The starting design was a 93-residue minibinder, modelled with a sheet of strands and the adjoining loops resting against its target, a cytochrome c domain-containing protein from a Gammaproteobacteria bacterium.

Target sequence: MTVGRTLYEEGDLTSDIPSCKSCHGMPDTKTVSSLTPKLHGLNIDVVVSQLKRYKNGIRNNDEDGVMRAIAEKLSEEQIKSLSQYIWMLGAE

Starting binder sequence: NLEKIIEDIVKNPKKYKLKKPKRESGGYYNPGLVYEKNGKKYDIIQWYDDDTKRSILEIDEEIDGKLIQRFFKLPKGITLTKSQLIEIAKKIQ

Predicted structure:
Amino acid sequence: MTVGRTLYEEGDLTSDIPSCKSCHGMPDTKTVSSLTPKLHGLNIDVVVSQLKRYKNGIRNNDEDGVMRAIAEKLSEEQIKSLSQYIWMLGAE
Amino acid sequence: NLEKIIEDIVKNPKKYKLKKPKRESGGYYNPGLVYEKNGKKYDIIQWYDDDTKRSILEIDEEIDGKLIQRFFKLPKGITLTKSQLIEIAKKIQ
């Protein structure tokens, strides 16, 4: 099981990182709200780019700062592993 | 200019060989790309909105440390291929 799969499905309680699944869902489930996009199958470079933009604050359209707070906790390697898992979810 | 390009693609799906989302290995593909030219960085993202049952074309432009996001709702049953997204990227420039 990859780091990205574990982060997406379970999160990381020791780092206070909630699961991505709890808001963004799985391919066959709904997201938590209409403002929360489905992620499965997104281009790897796009996912990396957008998470880095949350991390540096350039992307700040997350109303309560939730995605910025999560992205601040992610390492570059965790972002890469997540991006690969998210892309693979579109293939499944 | 960009809005006109997207409107043309939306209004003329046959001209751009548009396809429905393809379920392969149980999923949909959400193609996208990161594109840079003349000092401007673009993310072109297609994703599916389950509530409206429409694909959304999102174009994010980063200029001078600011992010400008534009969203275009595609007609029902219309999903752009990666090569059509590349064509949009080329026409932005």

In the sheet, binder Val34 and Ile45 lay against the target helix that carries Val46, while binder Asp43, Asp60 and Glu62 met polar and charged side chains along the same helix. The binder loop containing Tyr28, Tyr29 and Asn30 reached target His40, Gly41, Leu42 and Ala91. All structures and changes in binding described here come from computation, not experiment. Each round edited the running best, which at first was this design.

Round 1 made p.Glu62Met in the binder's third strand, where the glutamate formed a salt bridge with target Arg53. The predicted effect was strongly negative. The variant could not be placed reliably on the target, so there were no new contacts to inspect. Methionine has a similar reach but no charge, which suggests that the pairing with arginine mattered.

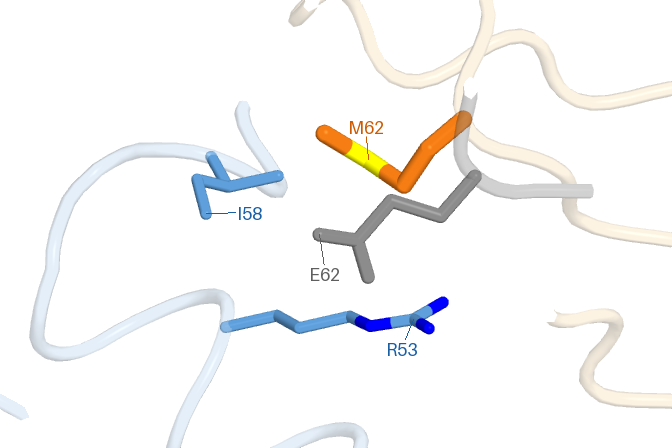
Binder p.Glu62Met beside target Arg53 and Ile58, with the old side chain in gray, the new one in orange and target residues in blue. These views use one predicted model apiece and draw its polar contacts as dashes; a bond that most other predictions lack is treated as absent in the text.

In round 2, p.Lys41Ile replaced a second-strand lysine that only grazed target Arg53. The edit was predicted to be deleterious, and no dependable binding arrangement emerged. So faint a contact does not explain the loss.

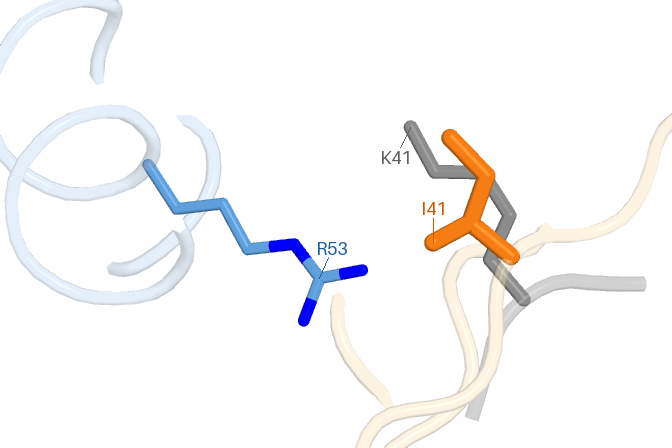
Binder p.Lys41Ile with target Arg53.

Round 3 combined p.Ile44Val and p.Asp50Ser. The second-strand isoleucine had brushed target Val46, and the loop aspartate had lain at the fringe of target Thr29, Lys30 and Lys38. Together the edits were expected to hurt. The binder's placement became uncertain, and neither edit can be singled out as the cause.

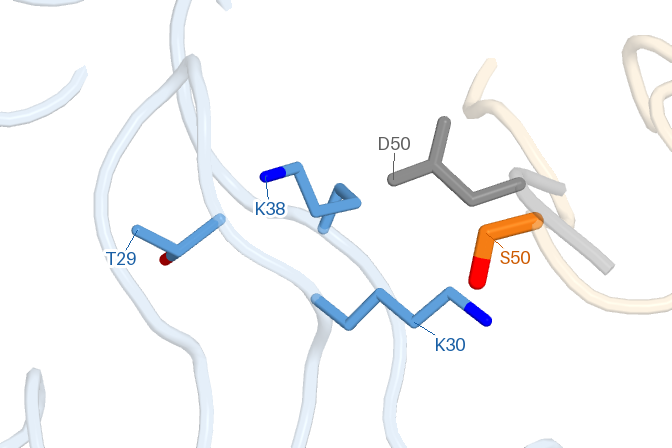
Binder p.Asp50Ser, laid onto the earlier design's pose, with target Thr29, Lys30 and Lys38.

Round 4 tried p.Asp43Lys in the second strand, where the aspartate hydrogen-bonded to target Ser49 and Gln50 and formed a salt bridge with target Arg53. This was predicted to be highly deleterious, and it yielded no trustworthy complex. Lysine cannot accept hydrogen bonds as a carboxylate does, and it would probably turn attraction to the arginine into repulsion.

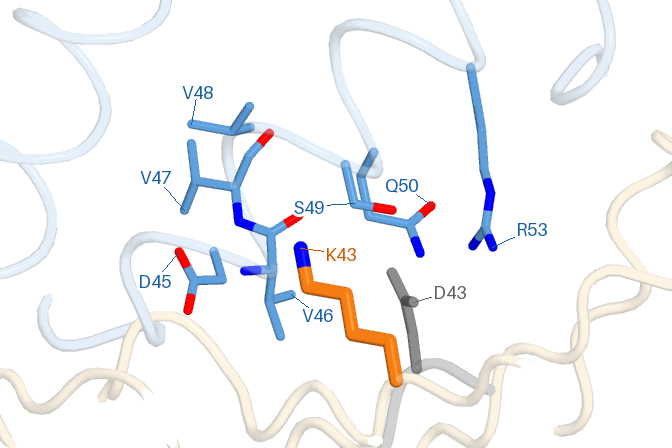
Binder p.Asp43Lys, superimposed on the earlier pose, with target Asp45 through Gln50 and Arg53.

The edit in round 5, p.Gly65Ile, fell on a loop glycine in marginal contact with target Ile58. It was expected to hurt badly, and the binding mode was left unresolved. Glycine permits backbone angles that a branched residue resists, so the loop may have needed that freedom.

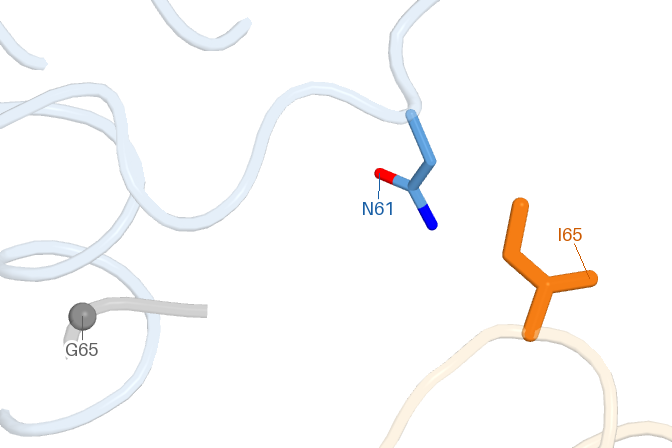
Binder p.Gly65Ile, laid onto the earlier pose, with target Asn61.

Round 6 made p.Asp50Tyr, at the loop aspartate that skimmed target Thr29, Lys30 and Lys38. The predicted effect was positive, and the variant became the running best. The tyrosine packed against target Lys38. Elsewhere, binder Val34 gained contact with target Ser49, and binder Gly32 lost a backbone hydrogen bond to target Asn43. An aromatic ring offers a broad surface to the hydrocarbon stem of a lysine, which plausibly accounts for the gain.

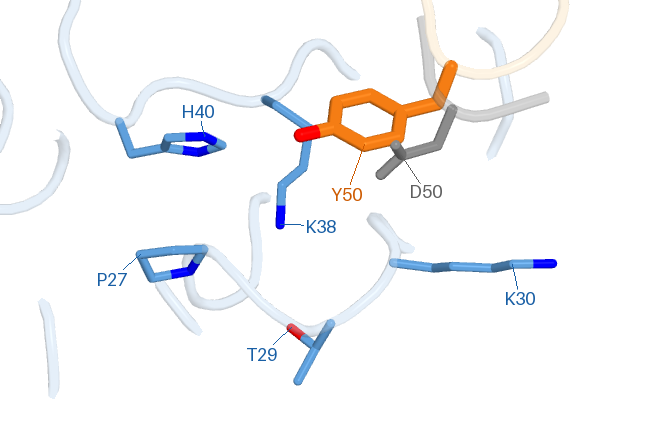
Binder p.Asp50Tyr among target Pro27, Thr29, Lys30, Lys38 and His40.

With binder Tyr50 carried forward, round 7 introduced p.Trp47Leu at a second-strand tryptophan that lightly touched target Leu42. The edit was predicted to be neutral and was not kept. The leucine settled against target Pro37 and Leu42, and binder Tyr50 gained a hydrogen bond to target His40. This nonpolar patch apparently accepted either hydrophobic side chain.

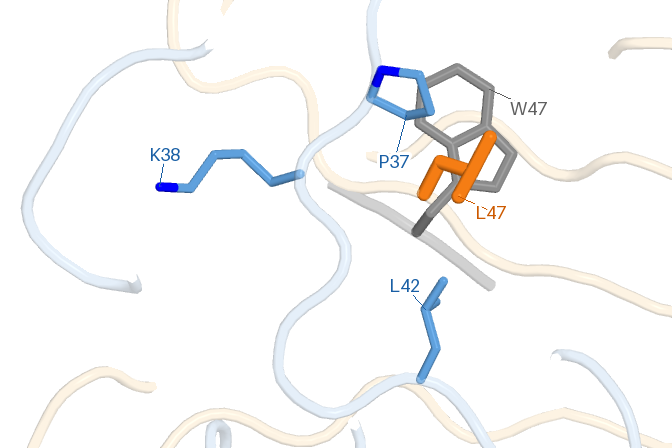
Binder p.Trp47Leu with target Pro37, Lys38 and Leu42.

Round 8 paired p.Val34Asp with p.Asp43Leu. The first-strand valine had rested on target Asp45, Val46 and Ser49, while the aspartate had bonded with target Ser49, Gln50 and Arg53. The pair had a large negative predicted effect and gave no reliable placement. One edit would bring an acid near target Asp45 and the other would remove a partner of target Arg53, so either or both could be responsible.

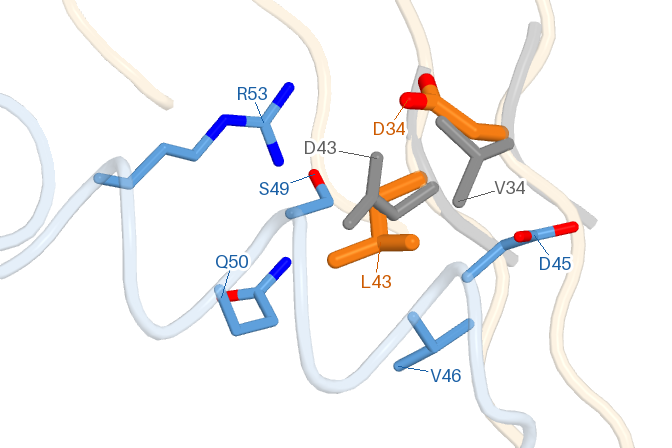
Binder p.Val34Asp and p.Asp43Leu, overlaid on the earlier pose, with target Asp45, Val46, Ser49, Gln50 and Arg53.

In round 9, p.Gly27Met altered a loop glycine just within reach of target Gly90 and Ala91. It was expected to hurt. The methionine made only glancing contact with target His40, and binder Val34 lost its packing against target Ser49. The added bulk may have shifted the binder without finding a useful surface of its own.

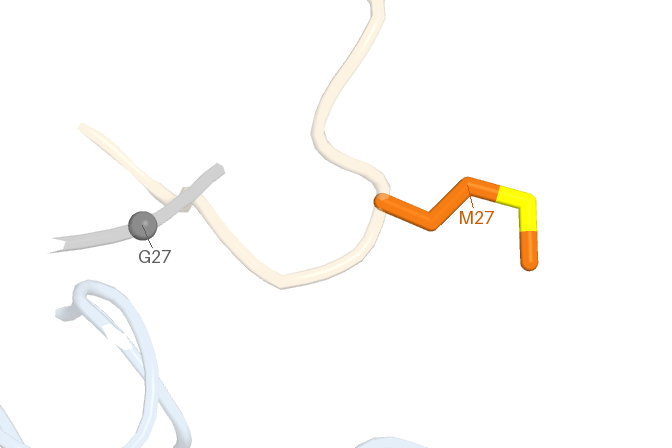
Binder p.Gly27Met, with the old binder laid onto the new pose and no target residue close enough to draw.

Round 10 brought p.Asp49Thr and p.Gln69Asn. The second-strand aspartate had no persistent target contact, whereas the fourth-strand glutamine hydrogen-bonded to target Asn61. The combination was predicted to be beneficial, and both edits entered the running best. The threonine also lacked a steady partner, and the asparagine merely brushed target Arg59 and Asn61. However, binder Glu58 and Asp60 now formed salt bridges with target Arg59, and binder Trp47 packed against target Leu42, although binder Tyr50 lost its packing against target Lys38. The benefit seems to have been indirect, and it cannot be assigned to either edit alone.

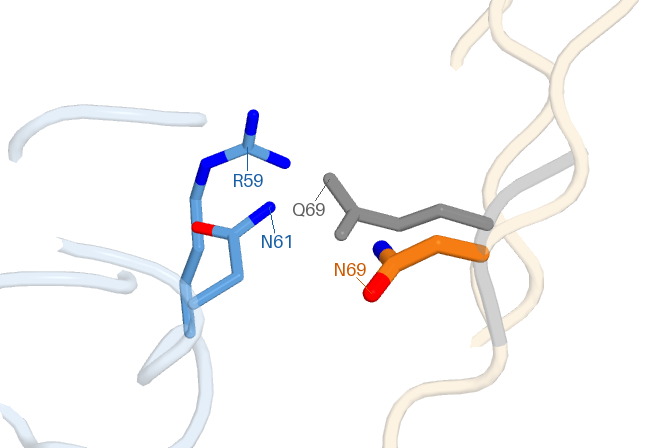
Binder p.Gln69Asn with target Arg59 and Asn61.

Round 11 combined p.Glu62Met with p.Phe71Leu. The glutamate was paired with target Arg53 and lay against target Ile58, and the fourth-strand phenylalanine grazed target Asn61. These edits were expected to hurt greatly, and no credible complex resulted. Loss of the salt bridge would fit with round 1, though the leucine's share is unknown.

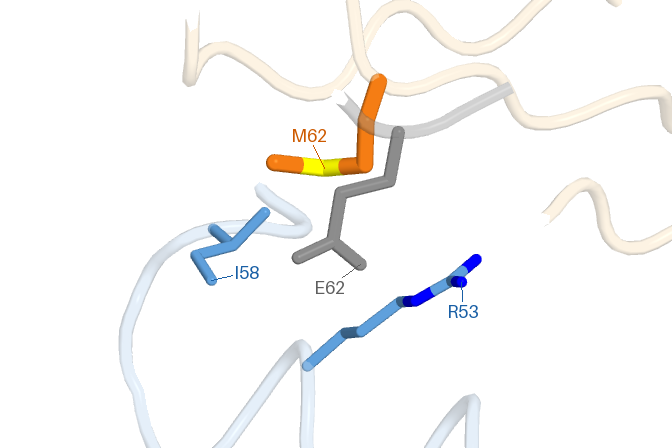
Binder p.Glu62Met with target Arg53 and Ile58.

Round 12 changed neighbouring loop residues through p.Tyr28His and p.Tyr29Glu. Binder Tyr28 had packed against target His40 and shared a backbone hydrogen bond with target Gly90. Binder Tyr29 had covered target Trp87, Gly90 and Ala91, hydrogen-bonding to the alanine's backbone. The predicted effect was negligible, and the running best was retained. Both new residues only skimmed target Gly41 and Gly90, so the tyrosines may have contributed less than their extensive contacts implied.

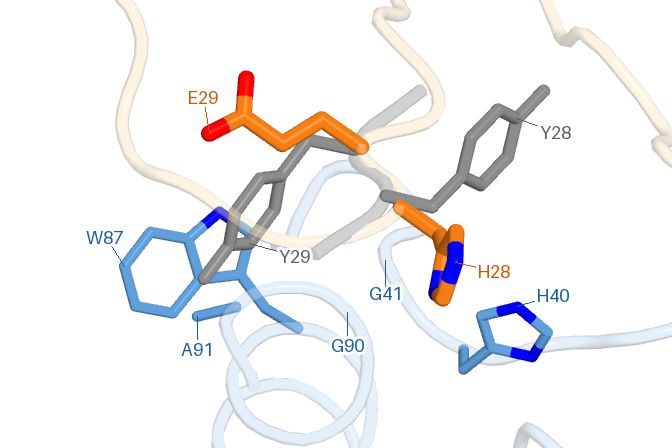
Binder p.Tyr28His and p.Tyr29Glu with target His40, Gly41, Trp87, Gly90 and Ala91.

In round 13, p.Gly32Asn added a side chain at a loop position that lightly touched target Asn43 and Val46. It was predicted to be severely deleterious, and the binder's position on the target became uncertain. There may have been too little room for asparagine, or the loop may have depended on glycine's backbone geometry.

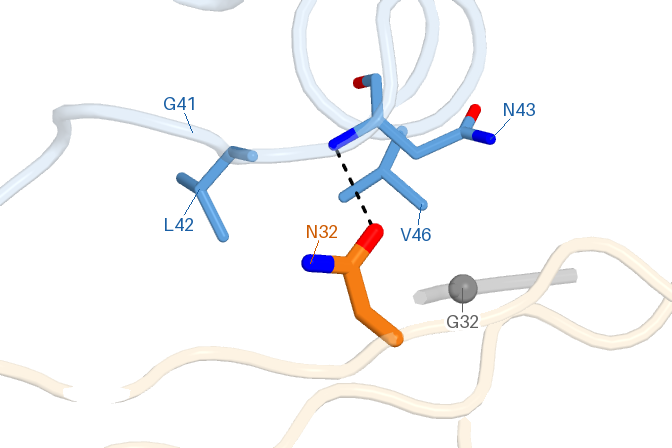
Binder p.Gly32Asn with target Gly41, Leu42, Asn43 and Val46.

Round 14 joined p.Glu58Gly to p.Phe71Arg. The third-strand glutamate had formed a salt bridge with target Arg59, and the phenylalanine had been at the edge of target Asn61. The predicted effect was sharply negative. The glycine made no lasting contact, and the new arginine sat close to the like charge of target Arg59. Binder Asp60 also lost its bridge to that residue, and binder Trp47 lost its packing against target Leu42, while binder Asp51 gained contact with target Ser34. Removing an acid and adding a base probably spoiled the electrostatic match, although the two effects were not separated.

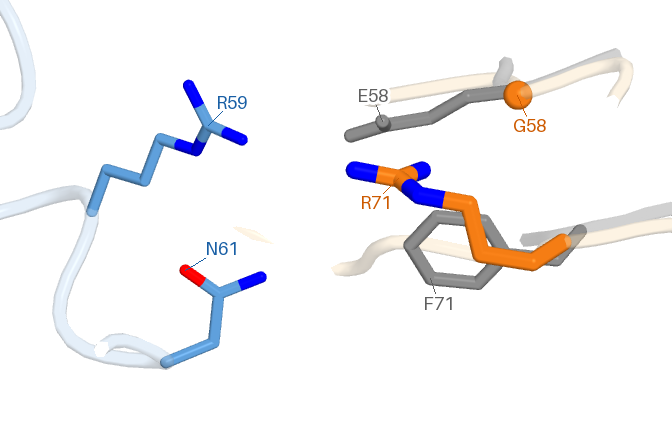
Binder p.Glu58Gly and p.Phe71Arg with target Arg59 and Asn61.

Round 15 tested p.Gln46Leu and p.Leu67Tyr. The second-strand glutamine scarcely reached target Leu42, while the fourth-strand leucine nestled among target Arg53, Ile58 and Arg59. The pair was expected to hurt substantially and produced no dependable pose. Tyrosine might have crowded the arginines and their salt bridges, but the other edit cannot be excluded.

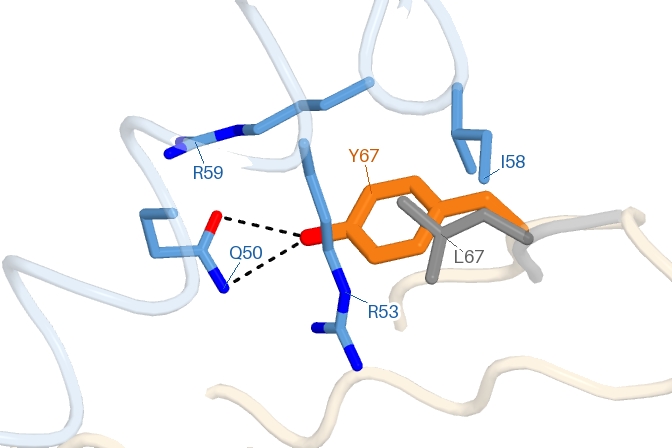
Binder p.Leu67Tyr with target Gln50, Arg53, Ile58 and Arg59.

In round 16, p.Ser55Met replaced a third-strand serine that had no regular contact with the target. The edit was expected to help and was carried into the running best. The methionine had no steady target contact either, but binder Tyr48 gained a backbone hydrogen bond with target Lys38, binder Thr49 packed against target Pro37, and binder Tyr50 against target Lys30. Methionine may have supported that neighbouring stretch through packing within the binder.

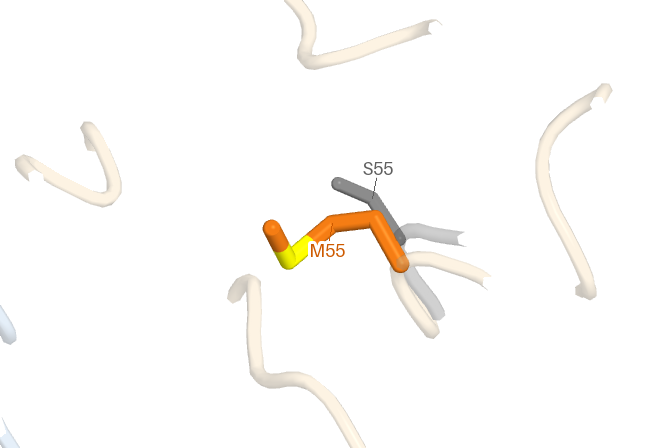
Binder p.Ser55Met, with no target residue near enough to draw.

Round 17 made p.Asp43Thr, where the aspartate now hydrogen-bonded to target Ser49 and paired with target Arg53. The edit was predicted to be strongly deleterious, leaving no reliable complex. Threonine suits strands and can form hydrogen bonds, but like the lysine and leucine tried here it lacks a negative charge, which was probably what this position needed.

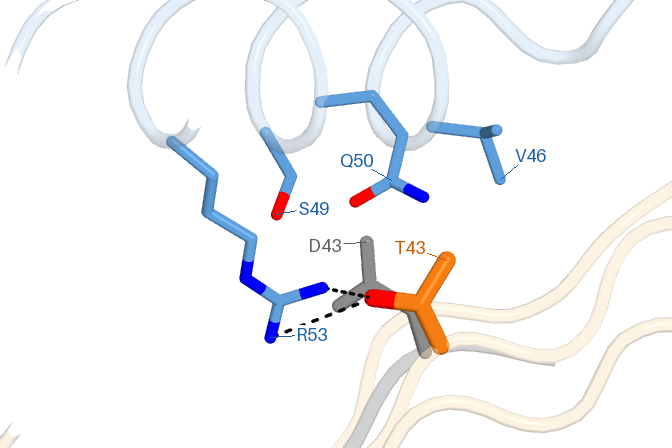
Binder p.Asp43Thr with target Val46, Ser49, Gln50 and Arg53.

Round 18 combined p.Tyr50Gln and p.Lys66Pro. The tyrosine lay against target Lys30, Ser34 and Lys38 and shared a backbone hydrogen bond with that serine, while the binder's fourth-strand lysine had no consistent target partner. The predicted effect was large and negative, and the variant could not be positioned with confidence. Losing the ring may have cost packing, and proline may have disrupted the strand, but this round cannot tell the two apart.

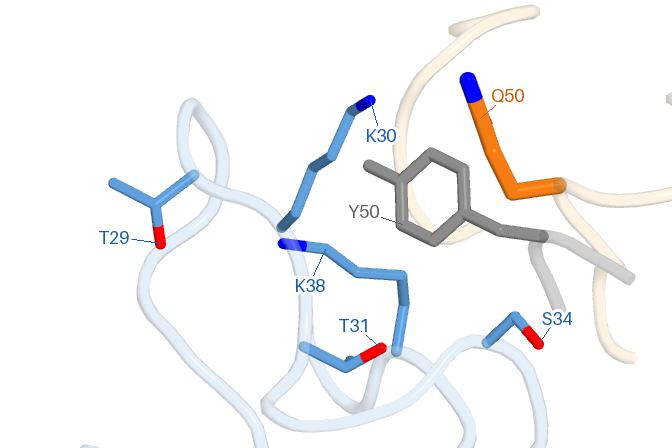
Binder p.Tyr50Gln, laid onto the earlier pose, with target Thr29, Lys30, Thr31, Ser34 and Lys38.

The overall best was the design from round 16, carrying p.Asp49Thr, p.Asp50Tyr, p.Ser55Met and p.Gln69Asn. Relative to the start, their combined predicted effect was strongly positive, and the interface was modelled with confidence.

Final binder sequence: NLEKIIEDIVKNPKKYKLKKPKRESGGYYNPGLVYEKNGKKYDIIQWYTYDTKRMILEIDEEIDGKLINRFFKLPKGITLTKSQLIEIAKKIQ

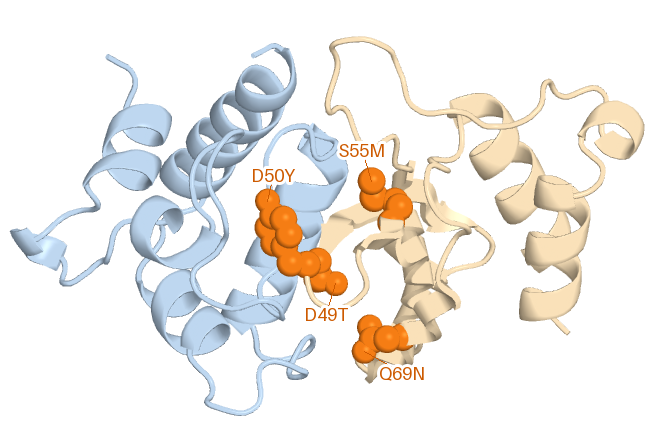
The whole final complex, with the target in pale blue, the binder in pale orange and the side chains that differ from the start as orange spheres.

Above all, the predictions favored acidic binder side chains facing target Arg53 and Arg59. Single edits supported binder Asp43 and Glu62, and the modelled salt bridges also pointed to binder Glu58 and Asp60. Beside these, binder Val34, Ile45 and Leu67 supplied compact hydrophobic packing, though none was tested alone. Along the target loop from Lys30 to Leu42, the predictions favored tyrosine at binder position 50, with indirect help from methionine at 55, and accepted tryptophan or leucine at 47. Binder Thr49 and Asn69 were favored as a pair, while binder Tyr28 and Tyr29 appeared replaceable. The predictions argued against removing the acids or adding positive charge near the target arginines, against isoleucine in place of binder Lys41, and against larger residues at binder Gly27, Gly32 and Gly65, however little those positions touched the target.